# Shaping a minibinder against a BclA C-terminal domain

The starting design is a 75-residue minibinder with four helices and a short strand, and its target is a bacterial protein containing a BclA C-terminal domain.

Target sequence: MPPDGATTVAPGADVTFPQNGPNSGTDISRVEPGTFNLAQAGTYYVMFEVSVDEAGQLLLTLNGEDLPYTTVGRATGTSQIVGMALVTTAVENSTLTVRNPAGNPTSLTLTPLAGGTQPVSAHLVIMQIG

Starting binder sequence: DEEAEAEKLFAEMARVARENREILGKFRMTLFSDRPSNFGGTPAAMKKVIEALKSGDLKKLRKAMREFAAAVISQ

Modelled complex:
């Protein structure tokens, strides 16, 4: 698979995941390339893996609000930022994003050519468990 | 400390699943990616996580979750 061009996520912007993988229903859906609707109020396990060139952080947002407890990051560049957390929603049709926090100084570049022949990509997993 | 945080997460997942067993019968999960992906062994690992959650066995959940995370990371 040839590499795609780089994608940049500025501080305050959300990581995009426009490709669908396995899906067990319609209760979890993409409403914008970086925004995901959680139809039912409940508890969700969320995991993301995002390969970036820069040192930086990512966190989850719920209904546009940063969830500071979900913040993860790497102090070194050219690495995977991997986060996992439980997110509890109080209302139907809450929205979830993976965000480069607005206060951080550095844009994050998703570059699939980190020393290999395969694209290094970003993945998002959302699983309702309660 | 990273290990300790993961263990807290797994324990909380097990607790929530135990308290919401009827929802687990209608289990809902979705995978997304930034580029076309075959997802490798991730779907198989997801099934093991579901089985572990339904079983209520924390040791089984811990193993399934570690394998799942590895599958996602290794695509």
């Amino acid at each position: 698979m040839p590499p795609d061009g780089a994608t940049t996520v500025a501080p305050g912007a959300d990581v995009t995941f426009p490709q669908n993988g396995p899906n067990s229903g319609t209760d979890i859906s993409r409403v914008e390339p970086g925004t995901f609707n959680l139809a039912q109020a409940g508890t969700y396990y969320v995991m993301f893996e995002v390969s970036v060139d820069e040192a930086g952080q990512l966190l989850l947002t719920l209904n546009g609000e940063d969830l500071p407890y979900t913040t993860v990051g790497r102090a070194t560049g050219t690495s995977q930022i991997v986060g996992m957390a439980l997110v509890t929603t109080a209302v139907e049709n809450s929205t979830l994003t993976v965000r480069n926090p607005a206060g951080n100084p550095t844009s994050l570049t998703l570059t699939p050519l980190a020393g290999g022949t395969q694209p290094v990509s970003a993945h998002l997993v959302i699983m309702q468990i309660g | 400390d990273e290990e300790a945080e993961a263990e807290k997460l797994f324990a909380e997942m097990a607790r929530v699943a135990r308290e919401n067993r009827e929802i687990l019968g209608k289990f809902r999960m979705t995978l997304f990616s930034d580029r076309p992906s075959n997802f490798g062994g991730t779907p198989a690992a997801m099934k093991k996580v579901i089985e572990a959650l339904k079983s209520g066995d924390l040791k089984k959940l811990r193993k399934a979750m570690r394998e799942f995370a590895a599958a996602v990371i290794s695509q």

The binder's strand, T30 to S33, forms backbone hydrogen bonds with the target's Q19 to P22 on one side and L124 and I126 on the other. Its first and fourth helices cover a largely hydrophobic patch that includes the target's Y45, M47 and L86. All structures and outcomes here come from computer prediction, and real binding may differ.

Each round changes one or two binder residues in the working design, meaning the best so far, and is compared with it.

## The strand and its surroundings

Just past the strand, the binder's D34 rests against the target's S121 and A122 and hydrogen-bonds to the A122 backbone. Does D34T help or hurt?

It is predicted to hurt badly, so the starting design stays. The binder can no longer be placed reliably on the target. Threonine's branched, uncharged side chain may suit this strand exit less well than aspartate.

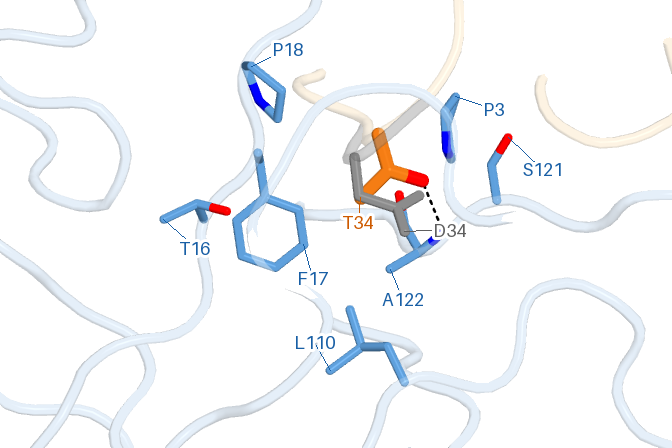
D34T near the target's L110, S121 and A122, with the old side chain gray, the new one orange and target residues blue. The close-ups each come from a single predicted structure, whose polar contacts are dashed; the discussion ignores those that don't recur across predictions.

The binder's A17, in the first helix, only grazes the target's I129. With A17V, is predicted binding increased, decreased or unchanged?

It is greatly decreased, and the change is dropped. Valine still just brushes I129, while the binder's distant S37 loses its hydrogen bond to the target's H123. The local contacts explain little, though valine is generally less comfortable in a helix than alanine.

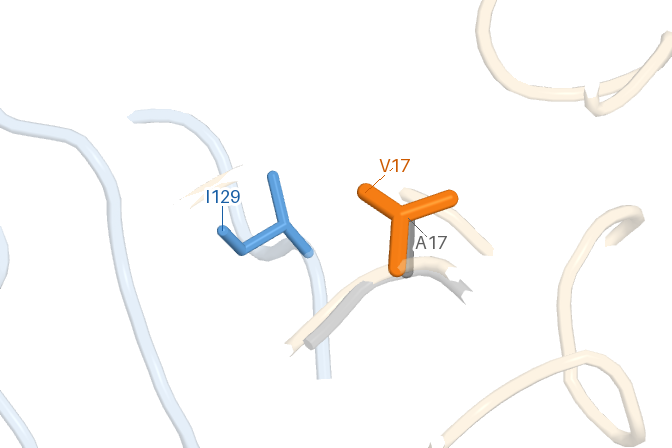
A17V beside the target's I129.

The binder's T30, in the strand, touches the target's N23 and I28 and hydrogen-bonds to N23 and I126. Its M46, in the third helix, has no lasting target contact. After T30N with M46H, does predicted binding go down?

Yes, sharply, and neither is kept. Asparagine retains threonine's contacts and adds hydrogen bonds to the target's backbone at G25 and I28, while histidine makes no lasting contact. Polar histidine might disturb the binder's own packing, but this round cannot separate the changes.

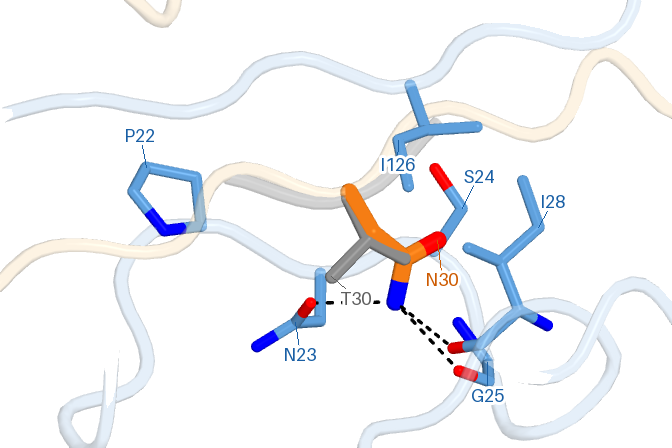
T30N among the target's N23, G25, I28 and I126.

## The helices over the hydrophobic patch

The binder's E12, in the first helix, lies against the target's L86, and its A69, in the fourth, against the target's M47. Is E12Y with A69E predicted to strengthen or weaken binding?

It is predicted to weaken it, so the pair is discarded. Tyrosine stays on L86, and glutamate meets the target's M47 and M84 and hydrogen-bonds to its Y45. Placing a charge between methionines may cost more than that bond repays, although tyrosine could also be responsible.

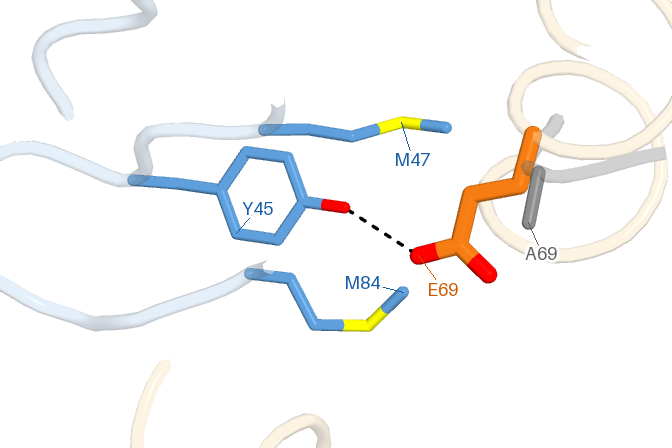
A69E with the target's Y45, M47 and M84.

The binder's L9 nestles among the target's Y45, M84, A85 and L86, and its loop residue F39 covers the target's G21, P22 and H123. Would L9H with F39L make the binder better?

Probably not; it looks far worse and is set aside. The prediction finds no convincing arrangement of the complex. A polar ring on the hydrophobic patch, the loss of an aromatic ring over P22, or both could account for this.

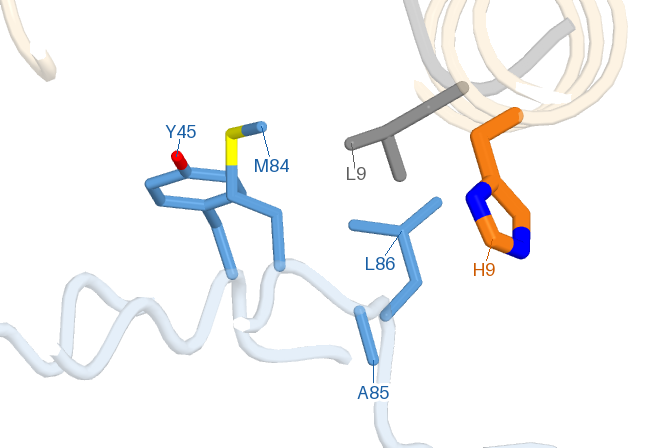
L9H facing the target's Y45, M84, A85 and L86.

The next round pairs that same leucine with the binder's N20, a loop residue touching the target's terminal G130. Does L9V with N20T help or hurt?

It hurts greatly in the prediction, and the starting design stays. Threonine keeps G130, while valine holds the target's Y45 and L86 but loses M84 and A85. Valine may be too short to span the patch, though its effect is not isolated.

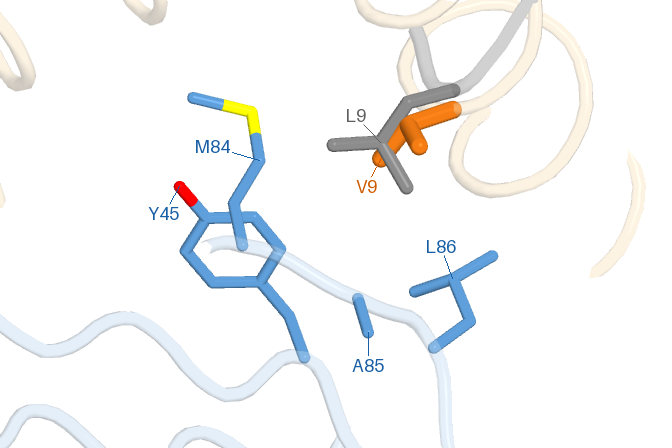
L9V near the target's Y45, M84, A85 and L86.

## The loops flanking the strand

Ahead of the strand, the binder's F27 leans on the target's M127, and its backbone hydrogen-bonds to the target's S24. Does F27L leave predicted binding higher, lower or unchanged?

It leaves it much lower, with no dependable placement of the binder, and is dropped. Leucine is hydrophobic too, so greasiness alone seems insufficient here.

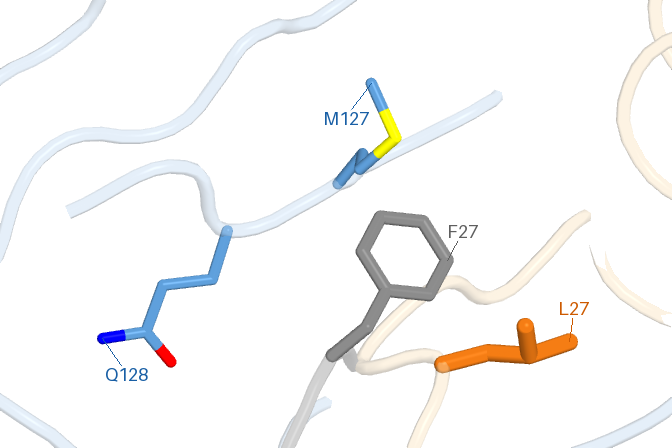
F27L beside the target's M127 and Q128.

Now F27 changes together with the binder's A69, the small residue against the target's M47. After F27I with A69T, does predicted binding fall?

No, it rises, and both changes enter the working design. Isoleucine keeps the target's M127 without the bond to S24, and threonine adds the target's M84 to M47 without bringing a charge. The binder's R28 shifts toward S24, giving up its salt bridge to the target's D27. Better filling between the methionines is plausible, as is a better loop shape with isoleucine than leucine, but neither change can be credited alone.

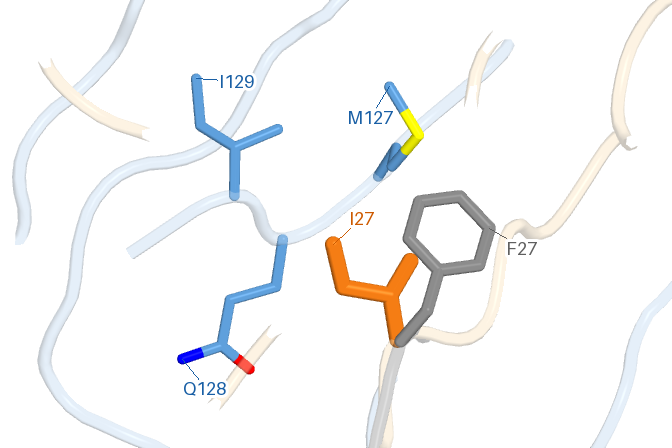
F27I near the target's M127, Q128 and I129.

In this working design, the binder's F39 covers the target's G21 and P22, and its P43, in the third helix, also meets P22. Is F39L with P43F expected to strengthen or weaken binding?

It is expected to weaken it, and is not kept. Both new side chains touch P22, but G21 is lost. A ring at position 43 apparently cannot replace the original arrangement, even though the R28 salt bridge returns.

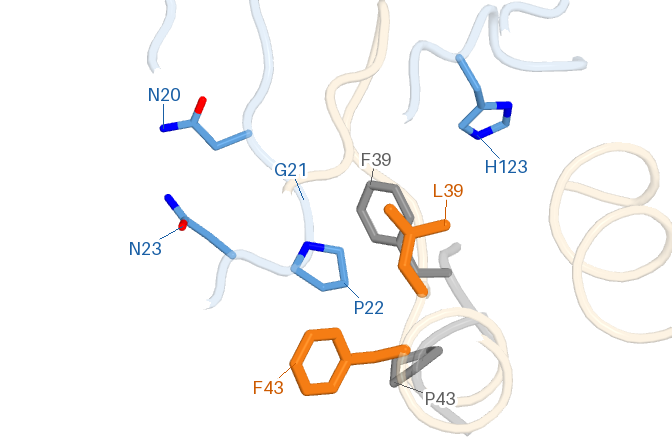
F39L and P43F around the target's G21, P22 and H123.

In the loop after the strand, the binder's R35 touches the target's P3 and P112, and its P36 touches the target's Q19. Would R35Y with P36A improve the binder?

Probably not; it looks much worse and is discarded. No trustworthy complex emerges. Removing proline may loosen the loop, or tyrosine may fit poorly where flexible arginine lay.

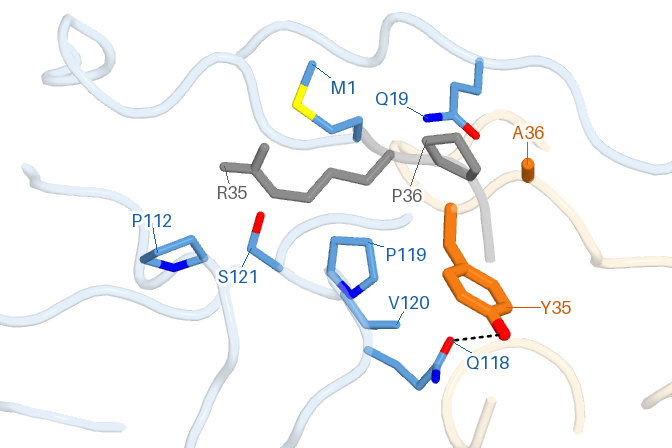
R35Y and P36A near the target's Q19, P112 and S121.

The binder's R35 changes again, now alongside F39, the ring over the target's G21 and P22. Does R35I with F39A help or hurt?

The predicted harm is large, and the working design stands. Isoleucine touches the target's S121 instead of P3 and P112, and alanine has no sustained target contact. Uncovering P22 is a plausible cost, though losing arginine may matter too.

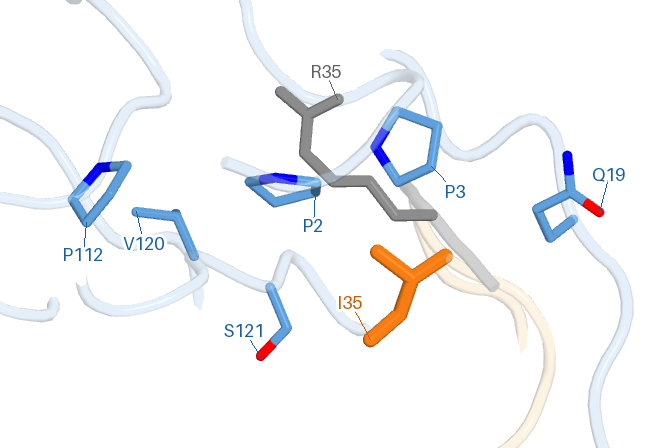
R35I among the target's P3, P112 and S121.

## The third helix and the strand

The binder's L53, in the third helix, rests against the target's M127. With L53F, is predicted binding increased, decreased or unchanged?

It is greatly decreased, so leucine stays. Phenylalanine keeps M127 and also reaches the target's I129, so these contacts do not explain the loss. The larger ring may crowd the binder's interior.

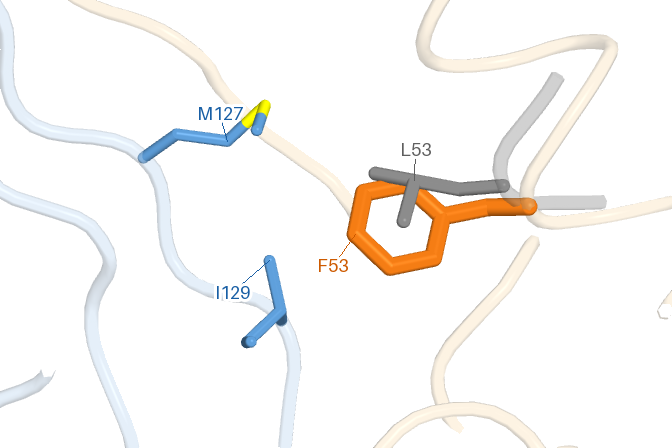
L53F with the target's M127 and I129.

The binder's T30 now touches the target's N23 and I28 and pairs with the backbone of its I126. After T30N alone, does predicted binding go down?

No, it goes up, and N30 joins the working design. Asparagine keeps I28 and the pairing and adds a side-chain hydrogen bond to the I126 backbone, while the binder's L31 and F32 pick up N23. An amide plausibly suits the exposed backbone here. The earlier loss with T30N may therefore reflect M46H, although the background also differed.

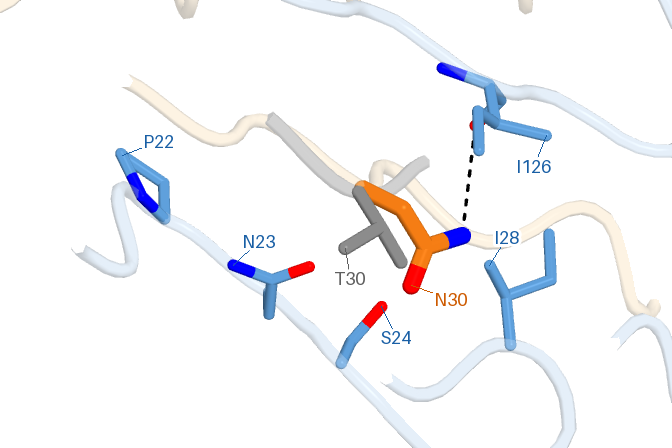
T30N beside the target's N23, I28 and I126.

The binder's F32 sits among the target's N23, I28, F36 and L124, pairing with the L124 backbone. Its V72, in the fourth helix, touches the target's M47. Is F32L with V72F predicted to strengthen or weaken binding?

It is predicted to weaken it severely, and both are dropped. The binder's position becomes uncertain. Leucine may underfill the aromatic site, or the new phenylalanine may crowd M47.

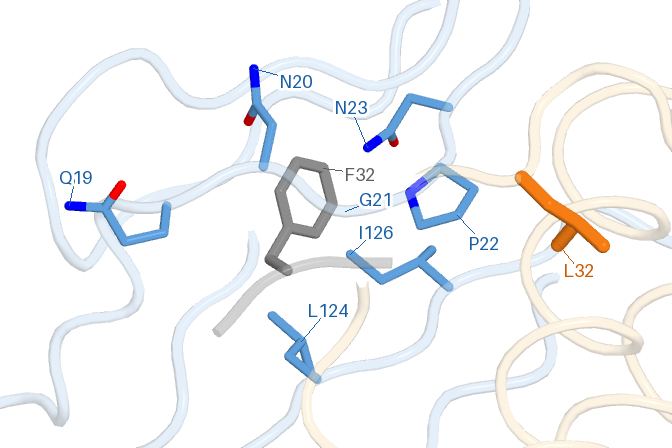
F32L, laid onto the earlier design's pose, near the target's N23, L124 and I126.

The binder's P43 lies against the target's P22. Would P43G make the binder better?

Probably not; it looks far worse, and proline stays. Glycine makes no lasting target contact, and the binder's nearby M46 loses the target's V125. Proline probably supplies both a compact nonpolar surface and rigidity at this end of the helix.

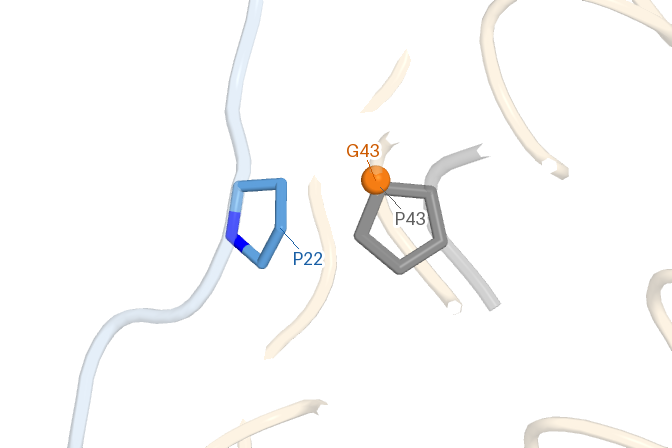
P43G beside the target's P22.

The binder's L31 touches the target's P22 and makes backbone hydrogen bonds to G21, P22 and N23. Its D34 holds the target's S121 and A122. Does L31Q with D34E help or hurt?

It is predicted to hurt, and is set aside. Glutamine keeps the G21 and P22 pairing and reaches the target's V125, but loses the N23 bond. Glutamate reaches the target's L110 but lacks aspartate's side-chain bond to the A122 backbone. That missing bond, or a polar group beside valine, could explain the decline.

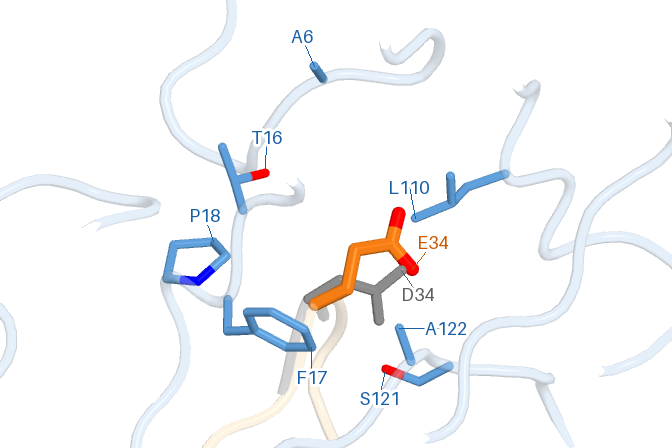
D34E near the target's L110, S121 and A122.

Just before the strand, the binder's M29 pairs with the backbone of the target's S24. Does M29T leave predicted binding higher, lower or unchanged?

It leaves it lower, so methionine stays. Threonine keeps the pairing and gains further contact with the target's S24 and M127, but the binder's L31 and F32 lose the target's N23, and N30 loses its side-chain bond to I126. Branching here may unsettle the adjoining strand.

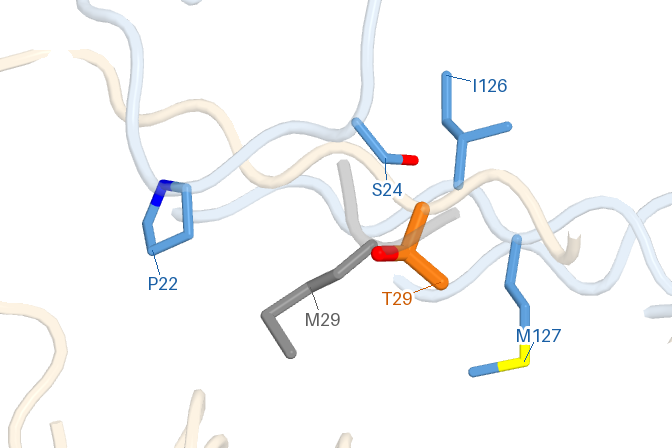
M29T with the target's S24, I126 and M127.

The binder's R28 touches the target's S24, and its V49, in the third helix, only skims the target's M127. After R28W with V49D, does predicted binding drop?

Yes, steeply, and neither is kept. The prediction cannot settle on a bound position. Aspartate may put a charge in nonpolar surroundings, or tryptophan may be too bulky for the loop.

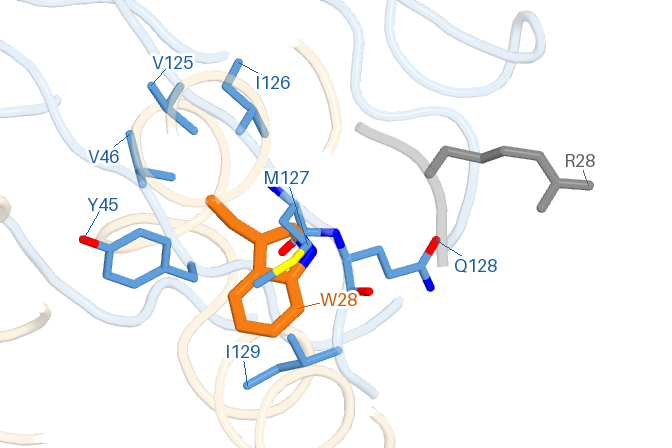
R28W, laid onto the earlier design's pose, near the target's I126, M127 and Q128.

The binder's F32 still lies among the target's N23, I28, F36 and L124. Is F32Y predicted to strengthen or weaken binding?

Neither; predicted binding stays about the same, and phenylalanine is retained. Tyrosine keeps F36 and L124 but leaves N23 and I28, suggesting that either ring can serve. The binder's N30 trades its side-chain bond to the target's I126 for one to N23, so that particular bond seems replaceable.

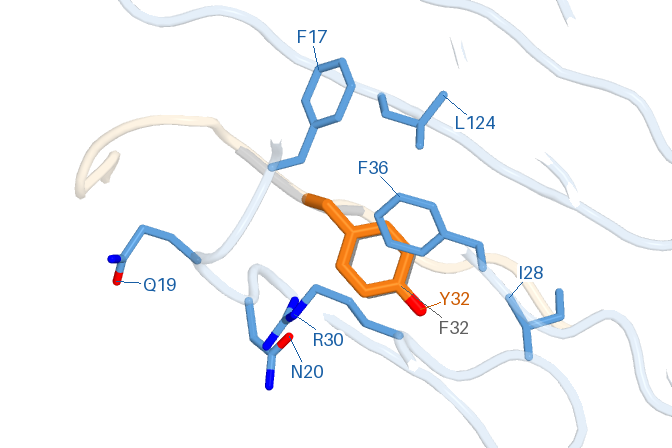
F32Y among the target's I28, F36 and L124.

## The interface as a whole

The best design carries F27I, T30N and A69T. It is predicted to bind far better than the start, with a confidently modelled interface.

Final binder sequence: DEEAEAEKLFAEMARVARENREILGKIRMNLFSDRPSNFGGTPAAMKKVIEALKSGDLKKLRKAMREFTAAVISQ

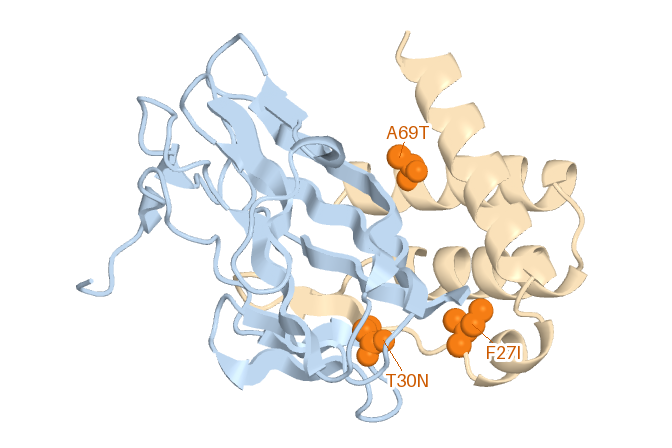
The final complex, with the target pale blue, the binder pale orange and side chains that differ from the start as orange spheres.

The predictions favor a binder strand paired with the target's Q19 to P22 and L124 to I126. Along it, they favor methionine at binder position 29, asparagine at 30, an aromatic ring at 32 against the target's F36 and L124, and aspartate at 34 to bond with A122. Proline at binder position 43 covers the target's P22, helped by phenylalanine at 39, which was only changed in pairs.

On the hydrophobic surfaces, fit appears to matter more than bulk. The favored binder has leucine at 53 and isoleucine at 27 against the target's M127, leucine at 9 by M84 and L86, and small, neutral threonine at 69 by M47 and M84. The evidence for I27, L9 and T69 comes from paired changes.

The predictions argue against enlarging the binder's A17 or L53, putting leucine at 27, threonine at 29 or 34, or glycine at 43. More tentatively, they discourage charges or histidine in nonpolar surroundings. Extra contacts alone are a poor guide, since several variants gain them while predicted binding falls.